# Fitting a nanobody to a cell division protein

The surface this nanobody covers on its target, a cell division protein, is a patch of strands and neighbouring loops, where aromatic and aliphatic side chains lie among acids and glutamines. The binder reaches it mainly through its third binding loop, CDR3.

Target sequence: MNTFDKVKQIAEANKEGFTISLLDFQTPKNGYCVAMKMTQDSFGDEGLKRVIEIAKQSTYVVGGWYDNQSKRFYYDCVMIVEELQAALSLGRANEQLAIFDIGNANVIEL

Starting nanobody: QVQLVETGGGLVQAGGSLRLSCAASGNTLSIYNMGWYRQAPGKQRELVAAIIRPGATNYADSVQGRFTISRDNAKNAVYLQMNSLTPEDTAVYFCNAYRRDGSAFPVSRNYWGQGTQVTVSS

Folding the sequences together gives this model.
Amino acid sequence: MNTFDKVKQIAEANKEGFTISLLDFQTPKNGYCVAMKMTQDSFGDEGLKRVIEIAKQSTYVVGGWYDNQSKRFYYDCVMIVEELQAALSLGRANEQLAIFDIGNANVIEL
Amino acid sequence: QVQLVETGGGLVQAGGSLRLSCAASGNTLSIYNMGWYRQAPGKQRELVAAIIRPGATNYADSVQGRFTISRDNAKNAVYLQMNSLTPEDTAVYFCNAYRRDGSAFPVSRNYWGQGTQVTVSS
């Protein structure tokens, strides 16, 4: 099963949201999830292909969630940032509405 | 701050047409998905039409082929052209700006106008 098929399978099982490493297909255990602006509005099969290509050249982390209003699955390339102030700064620079604190399972709205 | 103002509602005979306008503040159209919802008395607010970034349109089954959503970025406005109206289209129509974003667990932002009444007489 290629990377595209495996990520799509995980996404279909996790419509509320997922974040995985392309190295081991596991959720990162620590840090803050910050989505990259360059993959904003990436959806569907073409969006997923683009996000995986970008992630393989950068963070090796992808995430996604399903949007009921648009009926689209959105994907993003994700940065895992260890320090809170850096994560907040990167989230704002990438025009994100929120970042996610993995260790505390907490959404931080920006 | 997002501000949305609807205009163009009114009374029209069945089979007629109306065009609704939504004036949006600032750079709203470049940031948000835009939509029209409607609410008839005693019913839940329902989606009528949306423009999903970067420009795809989505319509409720009940209005497909009769209604057209459009935007004018220069005027910072969104429109709903409503043709072949029936009494069942009678409702208050609301302009909506919607964005859902974030990592792992996204958040949503919704902004609504005050609404404009559309009444279709038989």
């Amino acid at each position: 099963m290629n990377t595209f098929d495996k990520v799509k399978q995980i996404a279909e099982a996790n419509k509320e949201g997922f974040t995985i490493s392309l190295l081991d297909f596991q959720t990162p255990k620590n840090g803050y999830c910050v989505a990259m602006k360059m993959t904003q509005d990436s959806f569907g099969d073409e969006g997923l292909k683009r996000v995986i290509e970008i992630a393989k050249q950068s963070t090796y982390v992808v995430g996604g969630w399903y949007d009921n209003q648009s009926k689209r699955f959105y994907y993003d390339c994700v940065m895992i940032v260890e320090e809170l102030q850096a994560a907040l700064s990167l989230g704002r620079a990438n025009e994100q509405l929120a970042i996610f604190d993995i260790g505390n399972a907490n959404v931080i709205e920006l | 701050q997002v501000q949305l103002v609807e205009t163009g509602g009114g009374l029209v005979q069945a089979g007629g047409s109306l065009r609704l306008s939504c004036a949006a503040s600032g750079n709203t159209l470049s940031i948000y998905n835009m939509g029209w919802y409607r609410q008839a008395p005693g019913k839940q607010r329902e989606l009528v039409a949306a423009i999903i970034r970067p420009g795809a349109t989505n319509y409720a089954d009940s209005v497909q082929g009769r209604f057209t959503i459009s935007r004018d970025n220069a005027k910072n406005a969104v429109y709903l052209q409503m043709n072949s109206l029936t009494p069942e289209d009678t409702a208050v129509y609301f302009c909506n700006a919607y964005r859902r974003d974030g990592s792992a667990f996204p958040v949503s932002r919704n902004y609504w106008g005050q609404g404009t009444q559309v009444t279709v007489s038989s």

Residues are numbered sequentially along each chain, not by an antibody scheme. All structures and binding outcomes here are computed, and none has been measured. Each candidate makes its replacements in the best design so far, initially the starting nanobody, and is compared with it.

## 1. Positions 98 and 105

Would arginine in place of Tyr98, with tyrosine in place of Phe105, be a step backward? Yes, predicted binding worsens sharply. In CDR3, Tyr98 hydrogen-bonds to target Asp67 and Phe105 rests against target Phe100. The candidate has no reliable modelled pose, so neither replacement can be singled out.

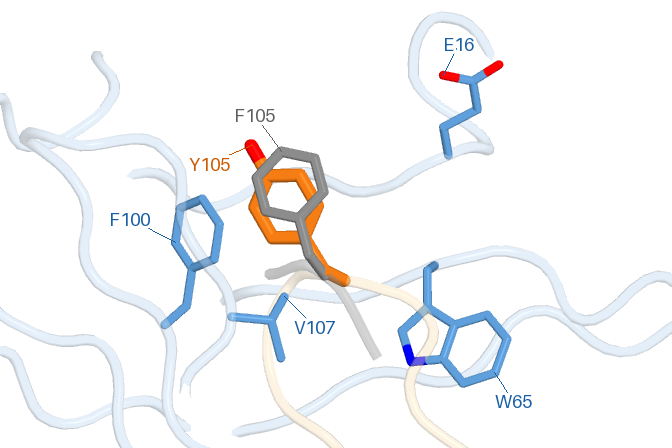
Tyrosine in place of Phe105 near target Trp65 and Phe100, with the old side chain gray, the new one orange and target residues blue. The close-ups each come from a single predicted structure, whose polar contacts are dashed; only those that persist from model to model count as bonds in the text.

## 2. Positions 52 and 106

Does threonine in place of Ile52, with tyrosine in place of Pro106, outperform the best design so far? No, it is predicted to underperform. Ile52, in CDR2, touches target Ser70, and Pro106 lies against target Trp65. Losing proline may loosen CDR3, but the new pose is too uncertain to tell.

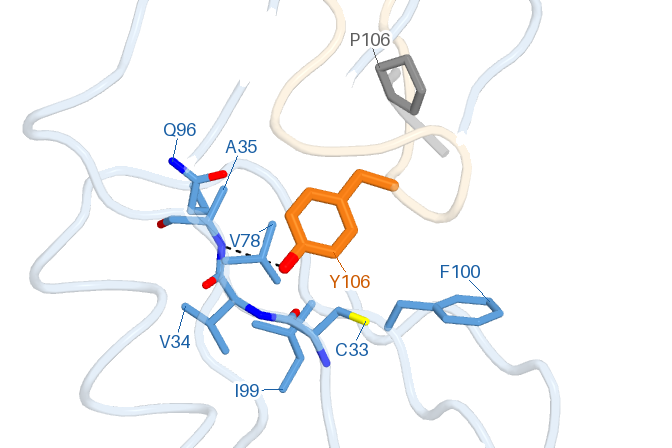
Tyrosine in place of Pro106, with target Val34, Gln96 and Phe100.

## 3. Positions 53 and 105

With glycine in place of Arg53 and arginine in place of Phe105, should we expect binding to be kept, gained or lost? Some is likely lost. No dependable pose emerges, but glycine cannot reproduce Arg53's salt bridge to target Asp41, and arginine brings charge to a nonpolar contact.

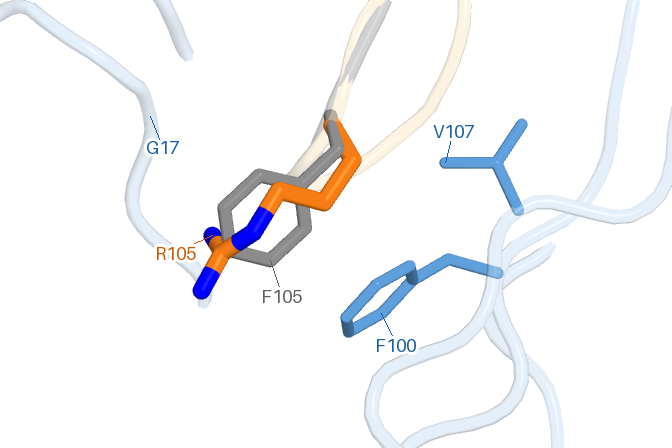
Arginine in place of Phe105, with target Gly17, Phe100 and Val107.

## 4. Positions 98 and 101

Is binding worse with glutamate in place of Tyr98 and serine in place of Asp101? Yes, far worse in the prediction. Asp101 hydrogen-bonds to target Gln40, while Tyr98's partner, target Asp67, might repel a glutamate. Without a trustworthy pose, that remains an inference.

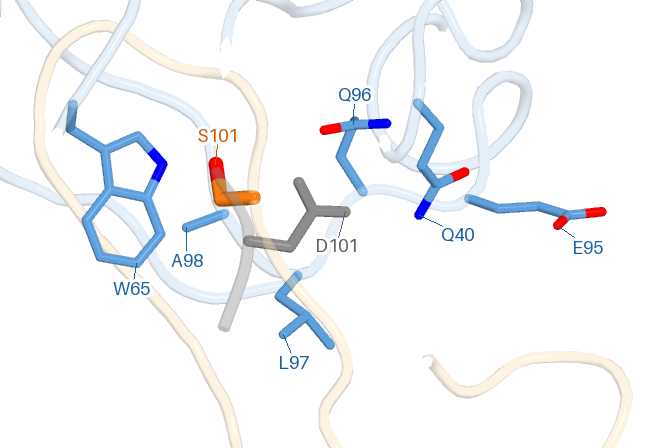
Serine in place of Asp101, with target Gln40, Trp65 and Leu97.

## 5. Positions 99 and 100

Would glutamine in place of Arg99 and lysine in place of Arg100 set the binder back? Yes, by a wide computed margin. Arg99 hydrogen-bonds to the backbone of target Glu95, and Arg100 lies against target Trp65 and Asp67. Both replacements lack arginine's broad, flat tip, which may matter, though the pose is unresolved.

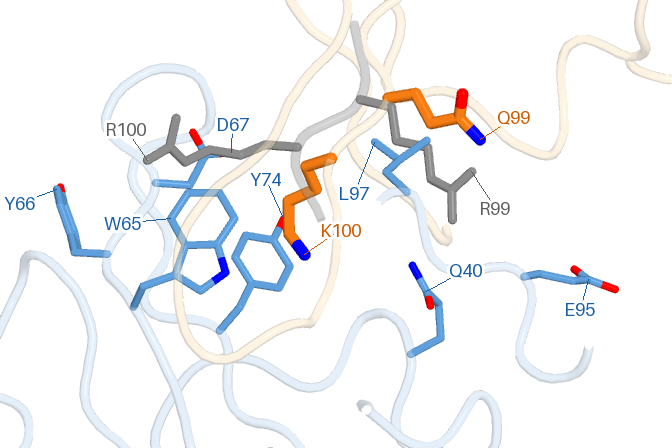
Glutamine in place of Arg99 and lysine in place of Arg100, with target Trp65, Asp67 and Glu95.

## 6. Positions 52 and 99

Is it correct that valine in place of Ile52, with threonine in place of Arg99, improves binding? No, the prediction falls far short. Both side chains shrink, and threonine probably cannot span Arg99's contacts with target Glu95 and Leu97. No convincing pose is available to check this.

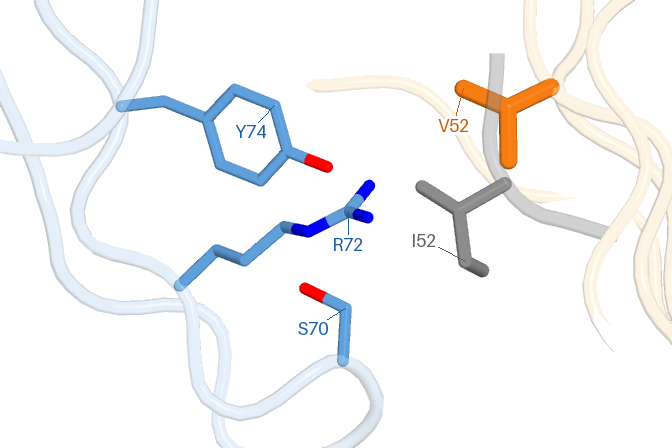
Valine in place of Ile52, with target Ser70, Arg72 and Tyr74.

## 7. Positions 105 and 106

What should we expect from proline in place of Phe105 and histidine in place of Pro106? A large gain in predicted binding. Pro105 keeps the contact with target Phe100 and adds target Gly17 and Trp65, perhaps because its compact ring settles closer. His106 still touches target Trp65 and hydrogen-bonds to the backbone of target Glu16.

Elsewhere, binder Arg100 gains a salt bridge to target Asp76, while binder Arg53 and Asp101 lose hydrogen bonds to target Arg72 and Gln40, respectively. The replacements share the credit, and both are carried forward.

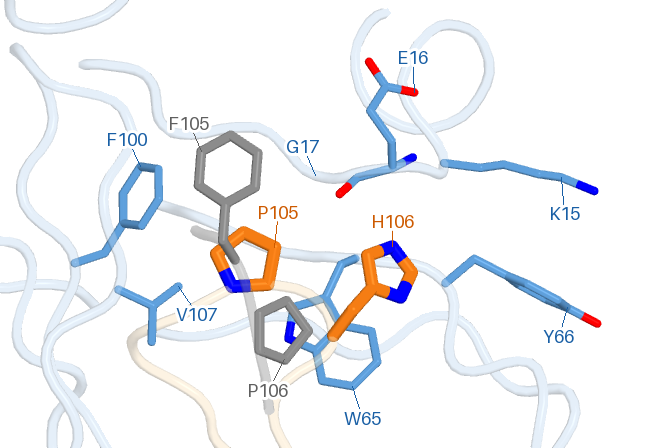
Proline in place of Phe105 and histidine in place of Pro106, with target Glu16, Gly17, Trp65 and Phe100.

## 8. Positions 100 and 101

Does the binder fare worse with histidine in place of Arg100 and lysine in place of Asp101? Yes, its modelled binding is much weaker. His100 stays against target Trp65 and Tyr74 but lacks the salt bridge to target Asp76. Lys101 trades hydrogen bonds with the target backbone at Trp65, Leu97 and Ala98 for one at Glu95. Binder Ser103 also loses two hydrogen bonds, suggesting a disturbed loop tip.

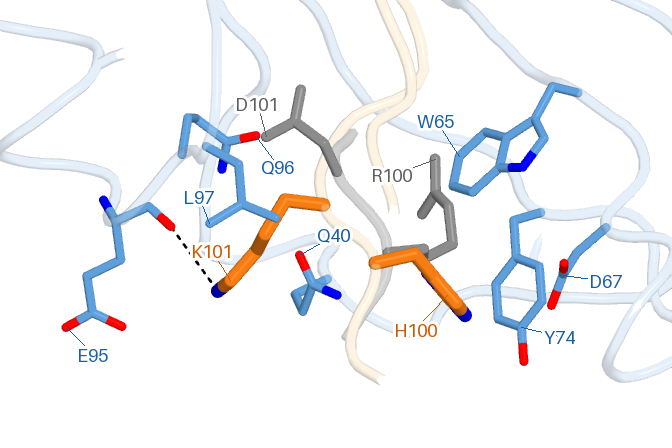
Histidine in place of Arg100 and lysine in place of Asp101, with target Trp65, Tyr74 and Glu95.

## 9. Positions 100 and 103

Would leucine in place of Arg100 and phenylalanine in place of Ser103 be a step backward? Yes, predicted binding drops steeply, and the pose becomes unreliable. Ser103 hydrogen-bonds to target Gln96 and the backbone of target Ala35, where a bulky ring may not fit. Leucine also removes Arg100's charge.

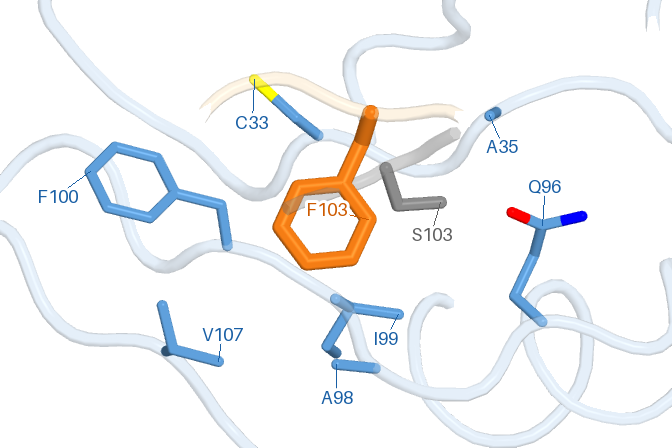
Phenylalanine in place of Ser103, with target Ala35, Gln96 and Phe100.

## 10. Positions 98 and 109

Does glycine in place of Tyr98, with glutamate in place of Arg109, beat the best design so far? No, it is computed to trail badly. Glycine has no side chain to offer target Asp67 or Gln69. Binder Arg109 forms a salt bridge with target Glu109, so reversing its charge plausibly causes repulsion, although no firm pose shows this.

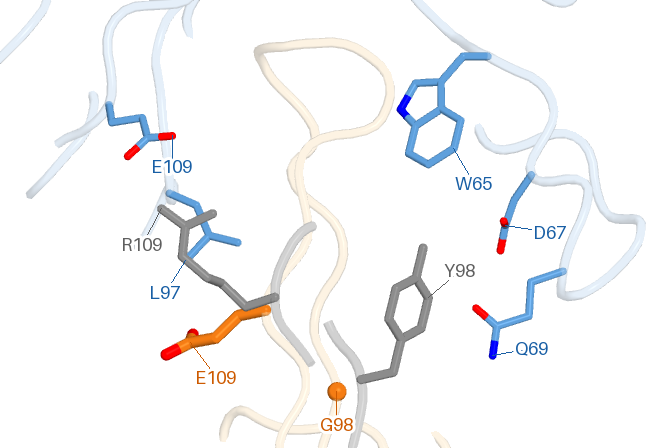
Glycine in place of Tyr98 and glutamate in place of Arg109, with target Asp67, Gln69 and Glu109.

## 11. Positions 102 and 103

How is binding expected to respond to proline in place of Gly102 and aspartate in place of Ser103? It likely falls a long way. Gly102 hydrogen-bonds through its backbone to target Gln96. Proline restricts that backbone, and aspartate puts charge beside nonpolar target Val34. Either could hurt, and the pose is too doubtful to say which.

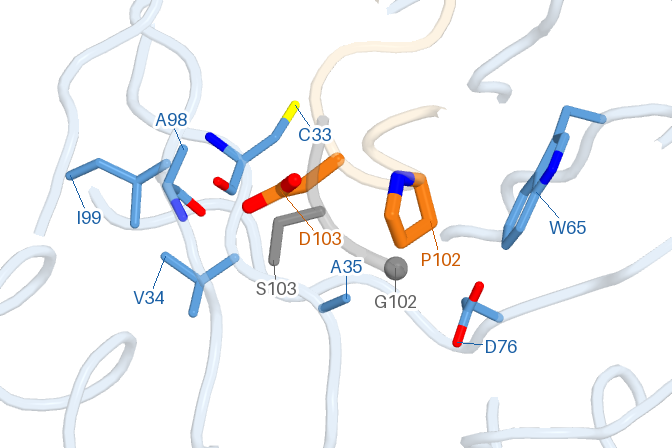
Proline in place of Gly102 and aspartate in place of Ser103, with target Val34, Ala35 and Trp65.

## 12. Positions 100 and 103

Is the binder weaker with tyrosine in place of Arg100 and threonine in place of Ser103? Yes, greatly so in the model. Tyr100 hydrogen-bonds to target Asp41 and Tyr74 but gives up the salt bridge. Thr103 touches target Val34 and Ala35 yet makes none of serine's hydrogen bonds, hinting that even one extra methyl group is awkward here.

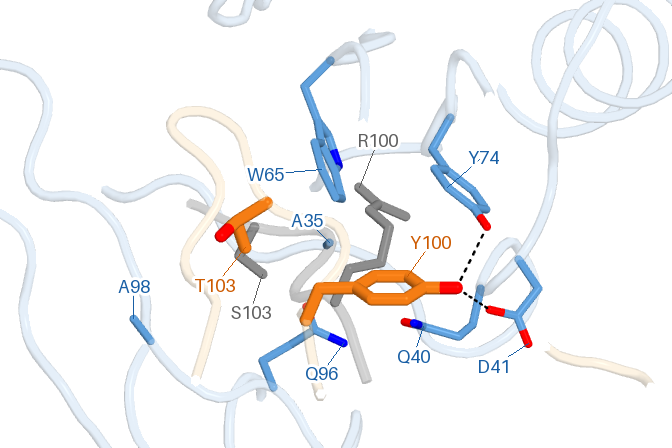
Tyrosine in place of Arg100 and threonine in place of Ser103, with target Ala35, Asp41 and Tyr74.

## 13. Positions 52 and 98

Would threonine in place of Ile52, with arginine in place of Tyr98, cost the binder ground? No, it is a predicted step forward. Arg98 exchanges tyrosine's hydrogen bond to target Asp67 for bonds to target Asn68 and Gln69, a polar loop that seems to suit its long reach. Thr52 only grazes the target.

The pose shifts: binder Tyr37 and Leu47, in the framework, settle against target Gln69, and Ile31, in CDR1, meets target Leu97. Binder Arg100 loses its salt bridge, so that bond appears dispensable. Both replacements are carried forward. Each appeared earlier in a losing pair, so their setting seems to matter.

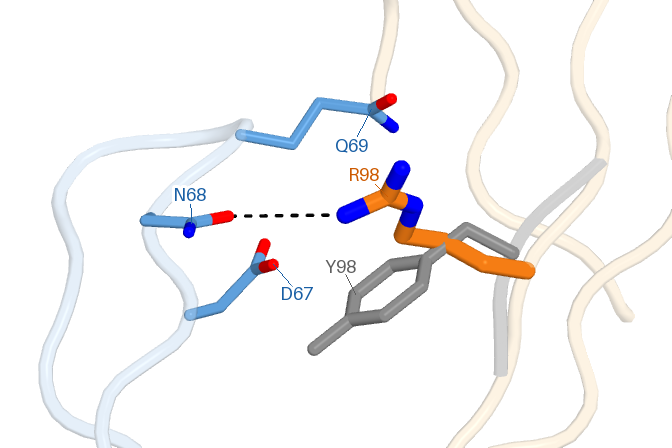
Arginine in place of Tyr98, the old binder laid onto the new pose, with target Asp67, Asn68 and Gln69.

## 14. Positions 52 and 98

Is it right that valine in place of Thr52 and leucine in place of Arg98 do better? No, they are predicted to do far worse. Val52 rests on target Ser70, and Leu98 still touches target Gln69. Leucine's side chain cannot hydrogen-bond, however, and the lost bonds to target Asn68 and Gln69 are a plausible cause.

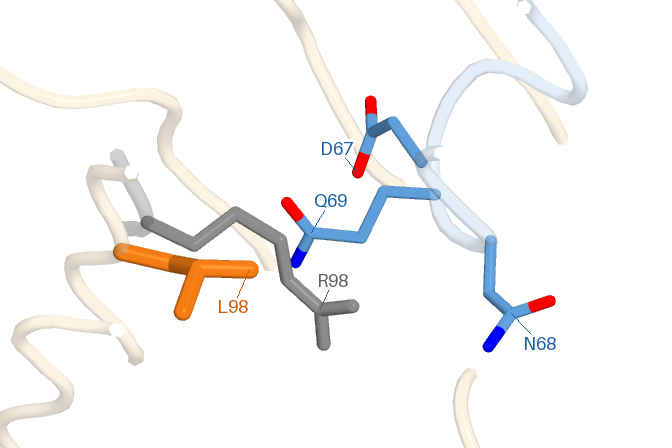
Leucine in place of Arg98, with target Asp67, Asn68 and Gln69.

## 15. Positions 53 and 106

Should histidine in place of Arg53 and isoleucine in place of His106 preserve, raise or lower binding? A heavy loss is expected, with no credible pose. Since the shift, His106 only brushes target Glu16 and Gly17. That casts suspicion on losing Arg53's salt bridge to target Asp41, though His106 might also shape the loop.

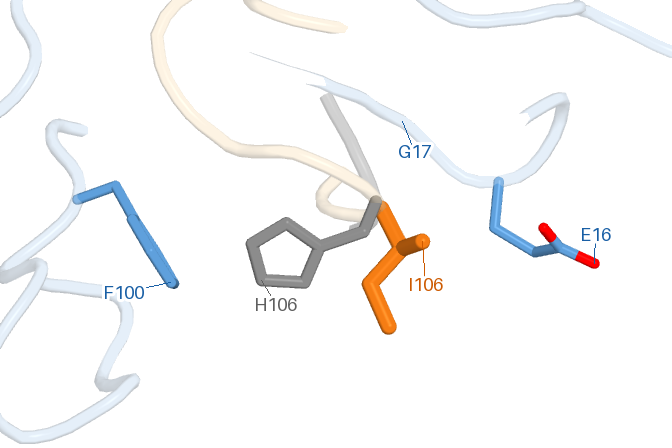
Isoleucine in place of His106, with target Glu16, Gly17 and Phe100.

## 16. Positions 100 and 101

Is binding poorer with phenylalanine in place of Arg100 and histidine in place of Asp101? Yes, the computed decline is large. Arg100 now hydrogen-bonds to the backbone of target Glu16, which phenylalanine's ring cannot do. Histidine may crowd Asp101's site against target Gln96 and Leu97, but the new arrangement is uncertain.

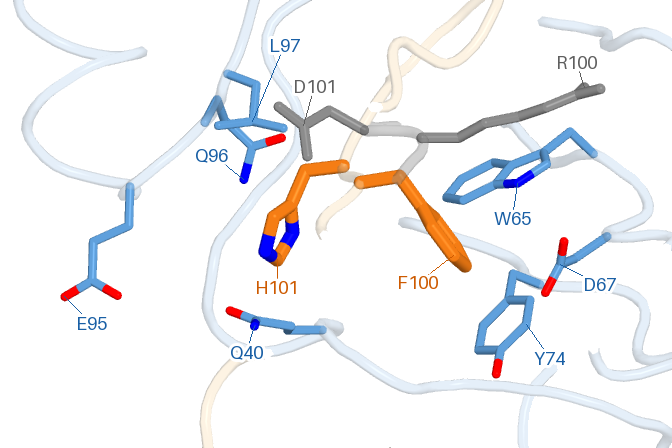
Phenylalanine in place of Arg100 and histidine in place of Asp101, with target Trp65, Gln96 and Leu97.

## 17. Positions 53 and 100

Would glutamine in place of Arg53 and glycine in place of Arg100 be a setback? Yes, predicted binding deteriorates greatly, leaving no clear pose. Neutral glutamine cannot form a salt bridge with target Asp41, and glycine removes the side chain covering target Trp65. Both losses may contribute.

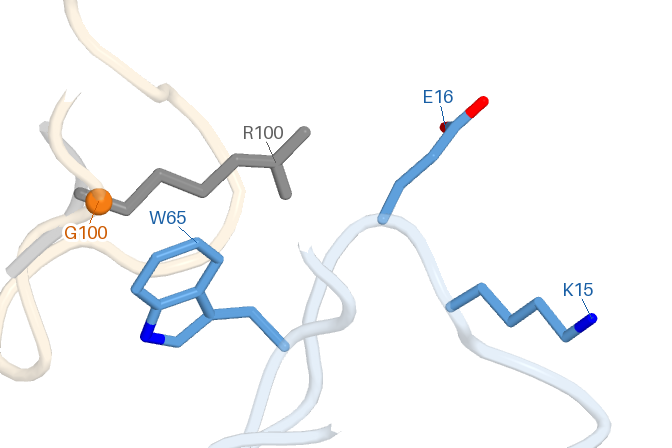
Glycine in place of Arg100, with target Lys15, Glu16 and Trp65.

## What this target wants

The best design overall is candidate 13, carrying Thr52, Arg98, Pro105 and His106. It has a confidently modelled interface and is predicted to bind far better than the starting nanobody.

Its sequence: QVQLVETGGGLVQAGGSLRLSCAASGNTLSIYNMGWYRQAPGKQRELVAAITRPGATNYADSVQGRFTISRDNAKNAVYLQMNSLTPEDTAVYFCNARRRDGSAPHVSRNYWGQGTQVTVSS

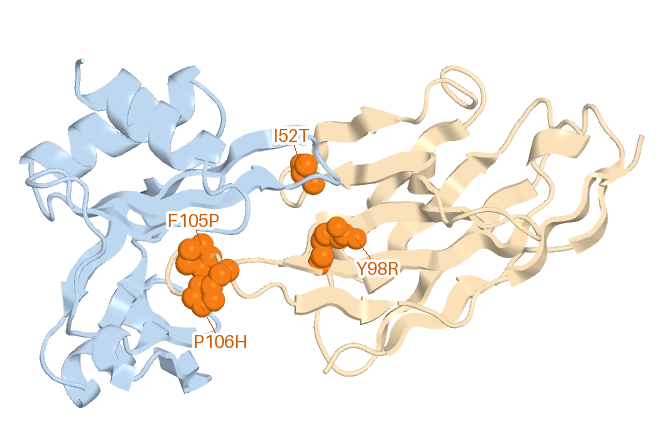
The final complex, with the target pale blue, the binder pale orange and side chains that differ from the start as orange spheres.

The predictions favor long, positive hydrogen-bond donors on the binder: Arg53 for target Asp41, Arg98 for target Asn68 and Gln69, Arg99 for the backbone of target Glu95, Arg100 across target Trp65, and Arg109 for target Glu109. At the CDR3 tip they favor small residues, with Asp101, Gly102 and Ser103 near target Gln96 and Leu97, and compact Pro105 against target Gly17 and Trp65. Thr52 and His106 accompany the gains but end up making little contact.

Because every candidate changes two residues, these preferences are inferences. With that limit, the predictions argue against shortening or neutralizing the arginines, putting acids at binder positions 98 or 109, and adding bulk at 101 to 103.